# Side-chain recognition of a Pseudomonas DUF7668 domain

The target was a DUF7668 domain-containing protein from an unclassified Pseudomonas. Its binding site lay across a set of strands and adjoining loops, where acidic, polar and aliphatic side chains mingled. The design was a 93-residue helical minibinder. All structures and binding effects described here were computed, and none was measured.

Target sequence: MRVLPHEASKELLSIITLLTNGQYQKIESLTSKGGLTADEMCRAIDDYGQKLTTPTSEELNSSIDAIKINCSNKEAWSIQLPLWTEEEGESDLTLEVTVTLSNGDGIQIQIENIHIL

Starting binder: RRRRRRWLKSLPILIRLLRYSPSAPLQFLAEQLEPLAALLDRDRRNRRVVLKAFDVLFDRIRGTVAESDGVDPDDAEYILEQMERFRRDVRAA

Computed backbone of the complex, before any changes:
């Protein structure tokens, strides 16, 4: 599956903007428990050693790789997307998330990993 | 810090496609692919042996996709596309 709901793309762009600004604690508070902590996100980005930037919506949507999870009672996607940096533009540093859509509850995002792919 | 080769990107996508497939045989093949992908990335001296193992598993994936009624045709096409992309990129490397 390659089509992600527009609402999920907007939430992902919001998460990327927070990452760019170093607001890891806020990301942790907005995303599902069981994902990366603020310290883990900070360490992954610091270890990469480049300054994150926020892509345009068009750049984000063209770079997202979304796979629908076979889930009987919820709509969920496994998503990989590259992060952008000042030094490289589209980088090898990859954000992995799970996006879940629930009736009436909105979009839930779990930060699975930030690593080089 | 060493960057990964871009041709290895197709393997994580393929493994996720198989892992999240409703087909139990494809899920099992994802489990077999995971350690081979790690070896390919880490151990360049055994690259030829590991790539031959990929050829065997890719043939099994093709057969499973062709026989499975439970695999979405769009997912089947994407699985085959990632396998071809990997083969093409390995040949170019």
């Amino acid at each position: 599956m390659r089509v992600l709901p527009h609402e999920a793309s907007k939430e992902l762009l919001s998460i990327i903007t927070l990452l760019t600004n170093g607001q890891y604690q806020k990301i942790e508070s907005l995303t599902s428990k069981g994902g990366l902590t603020a310290d883990e996100m900070c360490r992954a980005i610091d270890d990469y050693g480049q300054k994150l930037t926020t892509p345009t919506s068009e750049e984000l949507n063209s770079s997202i790789d979304a796979i629908k999870i076979n889930c009987s009672n919820k709509e969920a996607w496994s998503i990989q997307l590259p992060l952008w940096t000042e030094e490289e533009g589209e980088s090898d540093l990859t954000l992995e998330v799970t996006v879940t859509l629930s009736n009436g509850d909105g979009i839930q995002i779990q930060i699975e990993n930030i690593h080089i792919l | 810090r060493r960057r990964r080769r871009r041709w290895l990107k197709s393997l994580p996508i393929l493994i996720r496609l198989l892992r999240y497939s409703p087909s139990a045989p494809l899920q099992f093949l994802a489990e077999q692919l995971e350690p081979l992908a790690a070896l390919l990335d880490r151990d360049r001296r055994n690259r030829r042996v590991v790539l031959k193992a990929f050829d065997v598993l890719f043939d099994r994936i093709r057969g499973t996709v062709a026989e499975s009624d439970g695999v979405d045709p769009d997912d089947a096409e994407y699985i085959l596309e990632q396998m071809e992309r990997f083969r093409r990129d390995v040949r170019a490397a």

Initially, the binder's first helix laid Pro12, Ile13, Arg16, Leu17 and Tyr20 against the target, while its fourth contributed Asp75 and Tyr78. Each step modified the parent sequence, meaning the best design up to that point.

## 1. Position 41

With aspartate 41 changed to lysine, binding was expected to decrease. This second-helix aspartate had no stable target contact, and the variant could not be placed reliably, so the contacts left the loss unexplained.

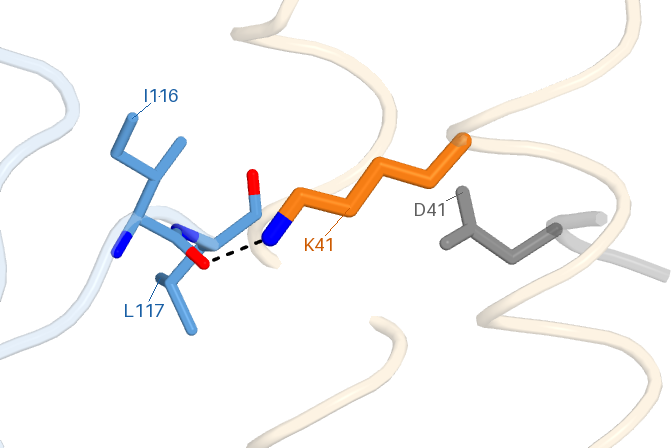
Aspartate 41 to lysine near target Ile116 and Leu117, with the old side chain gray, the new one orange and target residues blue. These views use one predicted model apiece and draw its polar contacts as dashes; the discussion ignores those that don't recur across predictions.

## 2. Positions 16 and 20

Replacing arginine 16 with histidine and tyrosine 20 with serine sharply lowered predicted binding. Arg16 had formed a salt bridge with target Asp65 and hydrogen bonds with Ser78 and Gln80, while Tyr20 had covered target Ile67, Ile69 and Ser78. No dependable complex emerged, plausibly because the shorter side chains could not span these surfaces.

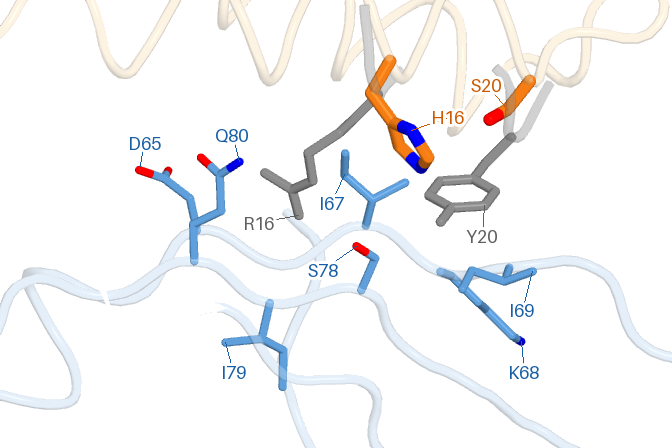
Arginine 16 to histidine and tyrosine 20 to serine, with target Asp65, Ile67, Ile69 and Gln80.

## 3. Positions 16 and 22

The prediction for arginine 16 to lysine with proline 22 to serine was a loss. Lysine retained the charge but offered fewer hydrogen-bond donors, and serine freed a loop position that had only grazed target Asn70. The binding mode was uncertain, and neither replacement could be singled out.

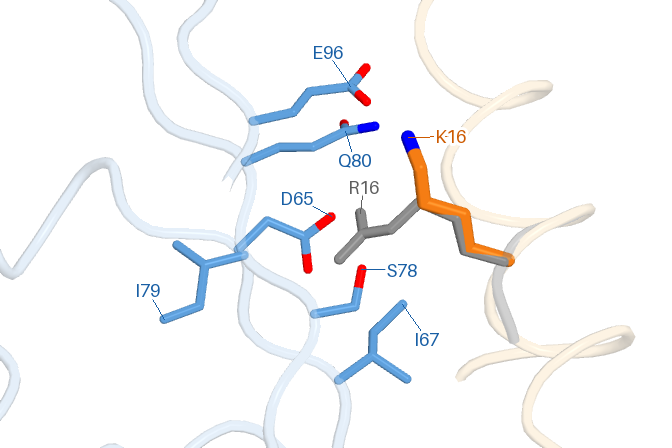
Arginine 16 to lysine, overlaid on the earlier pose, with target Asp65, Gln80 and Glu96.

## 4. Positions 16 and 20

Once arginine 16 became glutamine and tyrosine 20 became histidine, binding was expected to fall steeply. The placement was again unreliable. As in step 2, removing the positive charge while shrinking the aromatic side chain probably weakened the helix's hold.

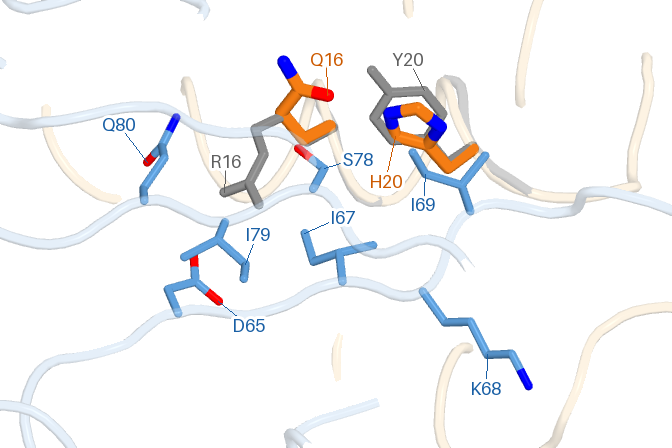
Arginine 16 to glutamine and tyrosine 20 to histidine, overlaid on the earlier pose, with target Asp65, Ile67 and Ile69.

## 5. Positions 1 and 4

Changing arginine 1 to histidine and arginine 4 to glutamate sent predicted binding down. These N-terminal arginines had only brushed target Ile116 and Asp92, respectively. The variant's position was unresolved, though reduced positive charge may have suited the acidic surroundings poorly.

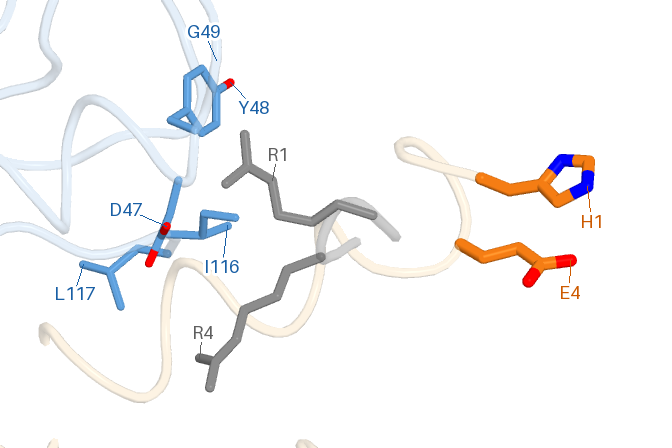
Arginine 1 to histidine and arginine 4 to glutamate, overlaid on the earlier pose, near target Tyr48 and Ile116.

## 6. Positions 1 and 81

Arginine 1 to leucine with glutamate 81 to serine was computed to be a loss. Arg1 had scarcely reached the target, and Glu81, in the fourth helix, had no persistent contact. With no trustworthy complex, the cause remained unclear.

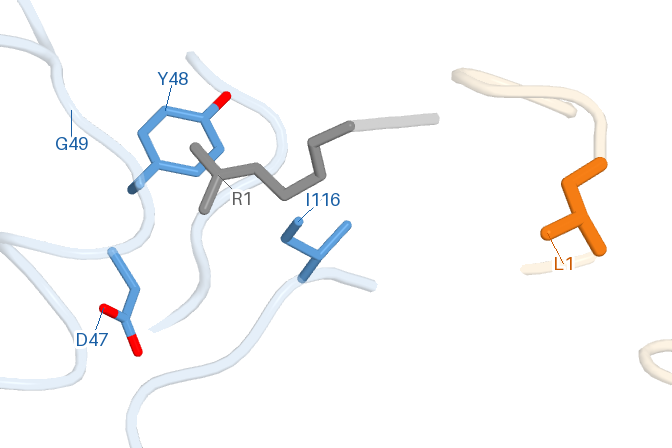
Arginine 1 to leucine, overlaid on the earlier pose, near target Tyr48 and Ile116.

## 7. Position 12

With proline 12 changed to serine, binding was expected to increase greatly. Serine preserved proline's contact with target Leu117 and added a hydrogen bond to Gln80. Binder Leu8 also gained packing against target Leu117, and binder Arg4 engaged target Ser91 and the Glu90 backbone. Restoring a backbone amide hydrogen may additionally have regularized the first helix. This variant became the parent sequence.

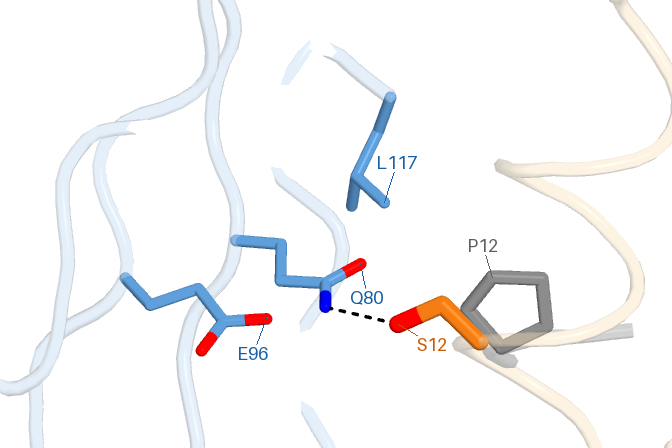
Proline 12 to serine, with target Gln80, Glu96 and Leu117.

## 8. Positions 16 and 41

Replacing both arginine 16 and aspartate 41 with lysine raised predicted binding. Lys16 kept contact with target Ile67 and Gln80 but moved its salt bridge from Asp65 to Glu96, and binder Lys9 took up target Asp65. Lys41 made no lasting contact. Both replacements had appeared in earlier losses, so their value may have depended on Ser12 or on each other. Both were carried forward.

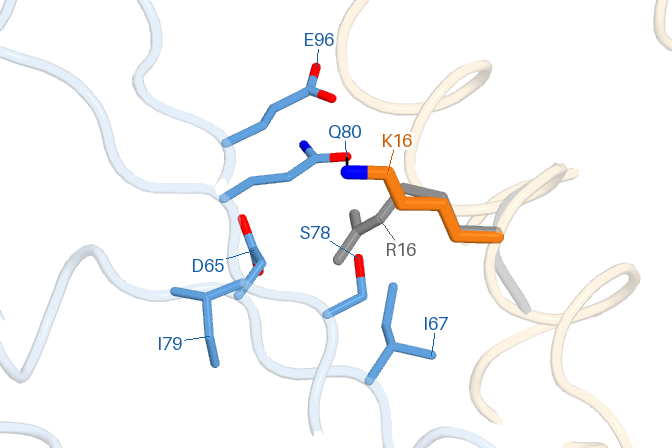
Arginine 16 to lysine, with target Asp65, Ile67, Gln80 and Glu96.

## 9. Positions 22 and 78

The prediction for proline 22 to alanine with tyrosine 78 to arginine was a gain. Binder Tyr78 had rested on target Arg2 and hydrogen-bonded to Asp65, whereas Arg78 bonded to the target's Ala66 backbone. Ala22 touched target Asn70 more lightly than proline had. Arginine's reach to the strand may have helped, but the effects were not separated. Both entered the parent sequence.

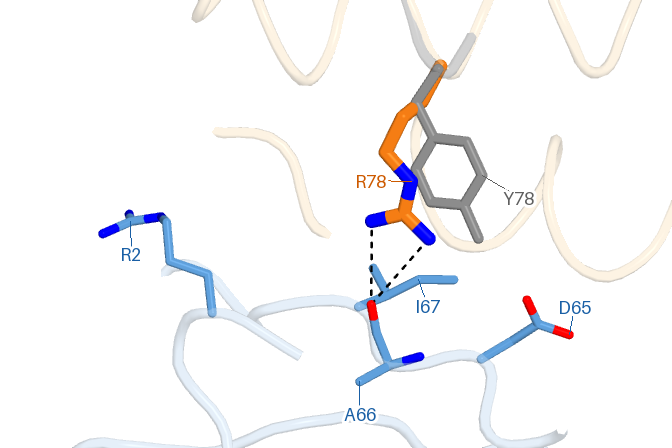
Tyrosine 78 to arginine, with target Arg2, Asp65 and Ala66.

## 10. Positions 17 and 39

Once leucine 17 became phenylalanine and leucine 39 became arginine, binding was expected to drop markedly. Leu17 had packed against target Ile67, while Leu39 had no regular target contact. No convincing arrangement was found. The larger ring, or a charge disturbing the second helix's packing, could have been responsible.

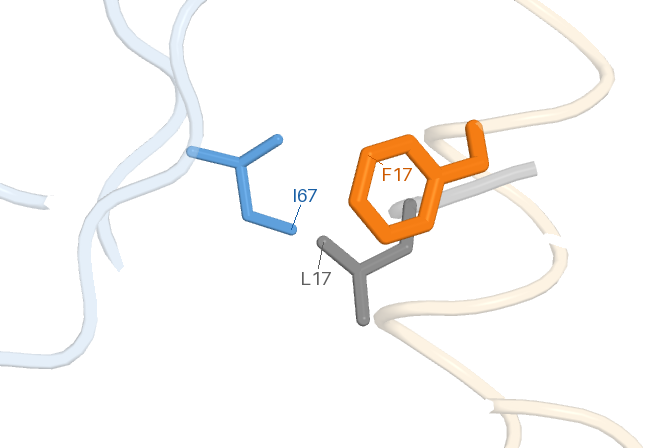
Leucine 17 to phenylalanine, beside target Ile67.

## 11. Positions 13 and 22

Changing isoleucine 13 to serine and alanine 22 to isoleucine left predicted binding about level. Ser13 exchanged packing on target Asp65 for hydrogen bonds to Asp65 and Gln80, and Ile22 packed against target Asn70. Other polar contacts formed, but binder Lys9 lost its salt bridge and Tyr20 left target Ile67. The changes apparently cancelled, and the parent sequence was retained.

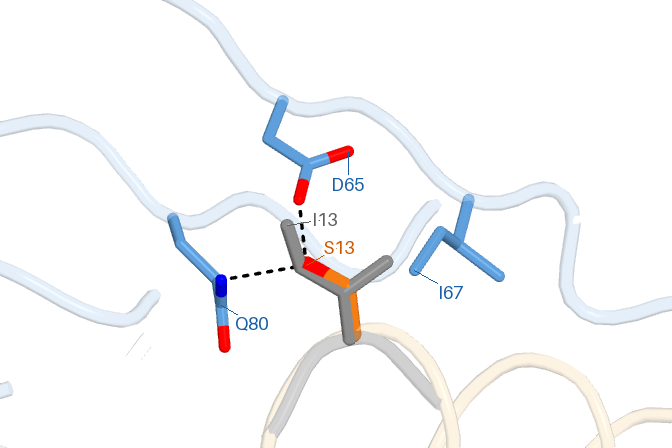
Isoleucine 13 to serine, with target Asp65, Ile67 and Gln80.

## 12. Positions 4 and 9

Arginine 4 to tyrosine with lysine 9 to isoleucine was computed to be a large loss. Their respective salt bridges to target Glu88 and Asp65 vanished. The binder adopted a different pose, with Tyr4 on target Leu117 and Ile9 on Gln80, suggesting that the charges had helped orient it.

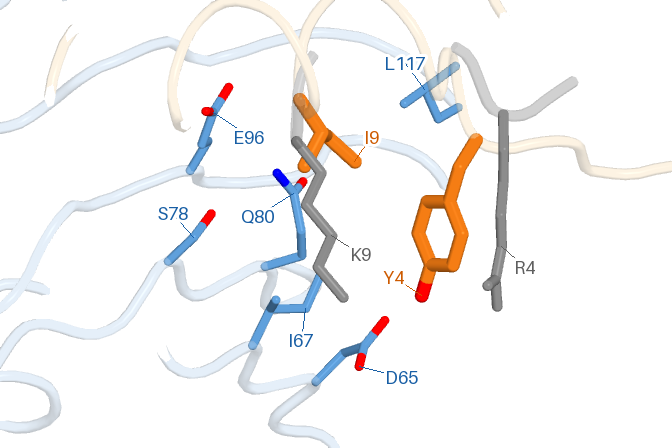
Arginine 4 to tyrosine and lysine 9 to isoleucine, with the old binder overlaid on the new pose, near target Asp65, Gln80 and Leu117.

## 13. Positions 9 and 17

With lysine 9 changed to arginine and leucine 17 to phenylalanine, binding was expected to decrease substantially. Arg9 kept the bridge to target Asp65 and added a bond to the Ser63 backbone, and Phe17 still met target Ile67. However, binder Arg4 lost target Glu88 and Ser91, perhaps because the bulkier pair shifted the helix.

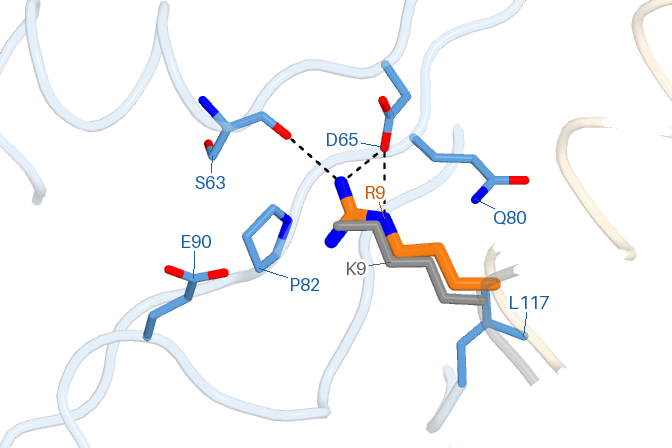
Lysine 9 to arginine, with target Ser63 and Asp65.

## 14. Positions 8 and 44

Replacing leucine 8 with arginine and arginine 44 with proline lowered predicted binding. Arg8 still lay against target Leu117, and loop position 44 remained without stable contact. Binder Arg5 gained a salt bridge to target Asp92, but this and other additions apparently failed to offset Arg4's release of target Glu88, Glu90 and Ser91.

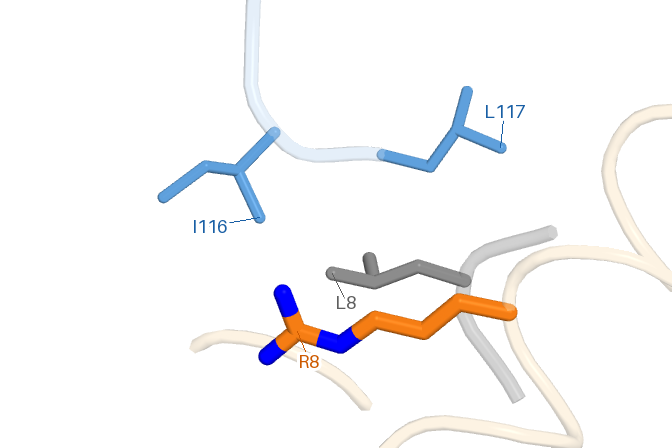
Leucine 8 to arginine, with target Ile116 and Leu117.

## 15. Position 17

The prediction for leucine 17 to phenylalanine alone was a loss. The ring packed against target Ile67 as leucine had, but binder Arg78 lost its bond to the target's Ala66 backbone. The extra bulk thus seemed to disturb neighboring contacts without finding a new partner.

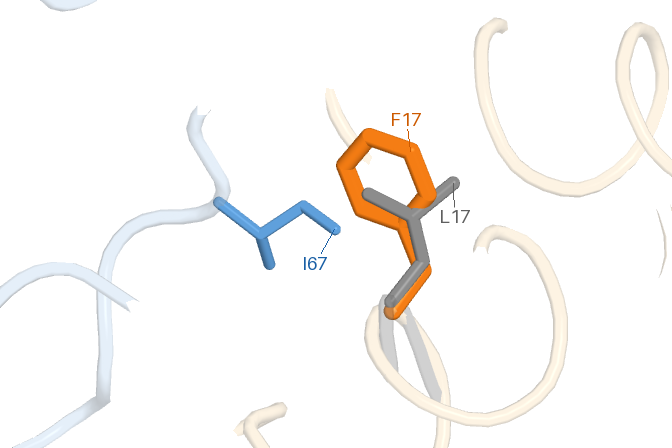
Leucine 17 to phenylalanine, beside target Ile67.

## 16. Positions 13 and 17

Once isoleucine 13 became serine and leucine 17 became phenylalanine, binding was expected to fall heavily. Ser13 again bonded to target Asp65 and Gln80, and Phe17 stayed on Ile67, but binder Lys9, Lys16 and Arg78 each lost a polar contact. The loss exceeded that of Phe17 alone, possibly because serine competed for the lysines' partners.

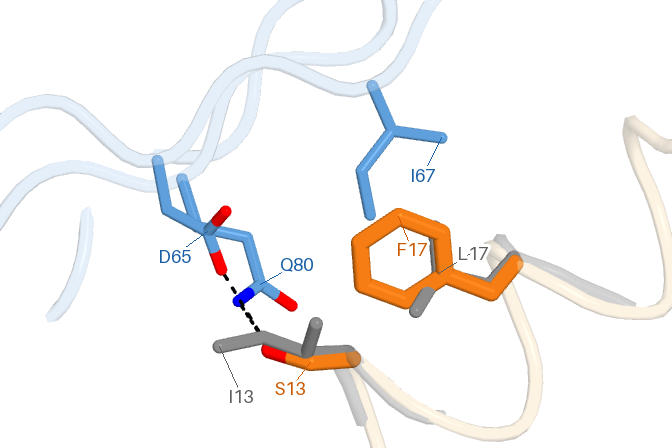
Isoleucine 13 to serine and leucine 17 to phenylalanine, with target Asp65, Ile67 and Gln80.

## 17. Positions 4 and 12

Changing arginine 4 to asparagine and serine 12 to leucine sharply reduced predicted binding. Asn4 managed only a hydrogen bond to target Asp92, where arginine had spanned Glu88 to Asp92. Leu12 still touched target Leu117, but neither it nor binder Lys16 bonded to target Gln80. Both polar anchors were probably weakened.

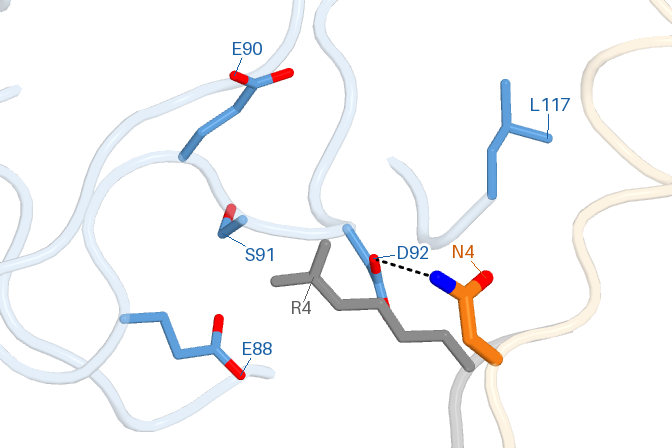
Arginine 4 to asparagine, with target Glu88, Glu90, Ser91 and Asp92.

## 18. Positions 5 and 20

Arginine 5 to phenylalanine with tyrosine 20 to tryptophan was computed to be a loss. Phe5 gave up arginine's faint contact with target Leu117. Trp20 retained target Ile67 and Ile69 and added a hydrogen bond to Asn70, but lost Ser78. Binder Arg4 also slipped from target Glu90 and Ser91, which may have contributed.

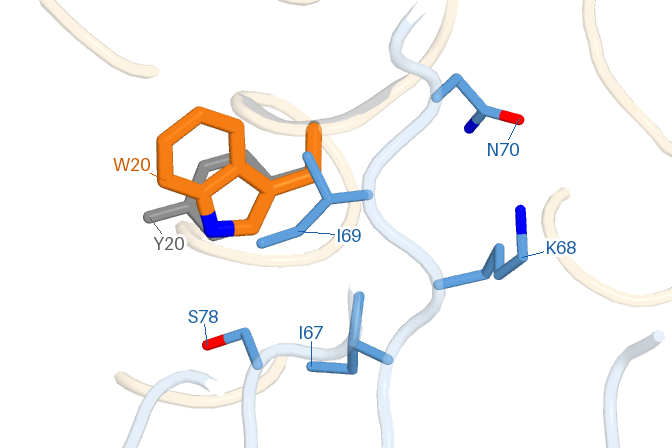
Tyrosine 20 to tryptophan, with target Ile67, Ile69, Asn70 and Ser78.

## Requirements of the site

The best design came from step 9 and carried Ser12, Lys16, Ala22, Lys41 and Arg78. Its interface was modelled with confidence, and its predicted binding far exceeded that of the start.

Final binder: RRRRRRWLKSLSILIKLLRYSASAPLQFLAEQLEPLAALLKRDRRNRRVVLKAFDVLFDRIRGTVAESDGVDPDDAERILEQMERFRRDVRAA

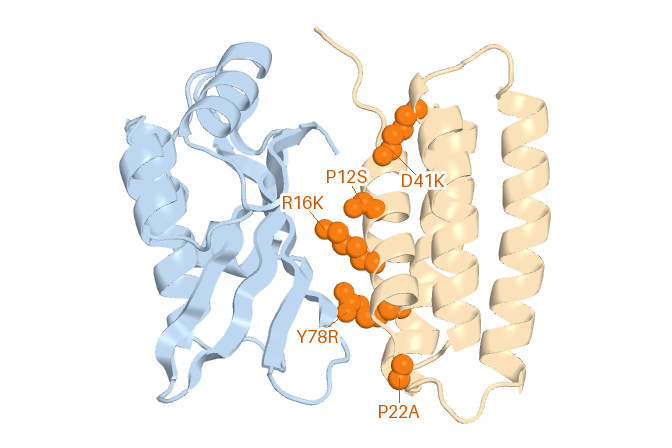
The final complex, with the target pale blue, the binder pale orange and side chains differing from the start as orange spheres.

The predictions favored long, positively charged binder side chains facing the target's acids: Arg2 at Asp92, Arg4 at Glu88, Lys9 at Asp65 and Lys16 at Glu96. They favored a small hydrogen-bonding residue at binder position 12, facing target Gln80, and accommodated Arg78 against the target's Ala66 backbone. Nonpolar packing came from binder Leu8 on target Leu117, Leu17 on target Ile67, and Tyr20 across target Ile67 and Ile69.

The clearest residues to avoid were proline at binder position 12 and phenylalanine at 17. Removing the charge at 4, 9 or 16, or replacing Tyr20, also accompanied predicted losses, although always alongside another replacement. Overall, the models favored side chains that preserved the surrounding contact network over those that added a local bond at its expense.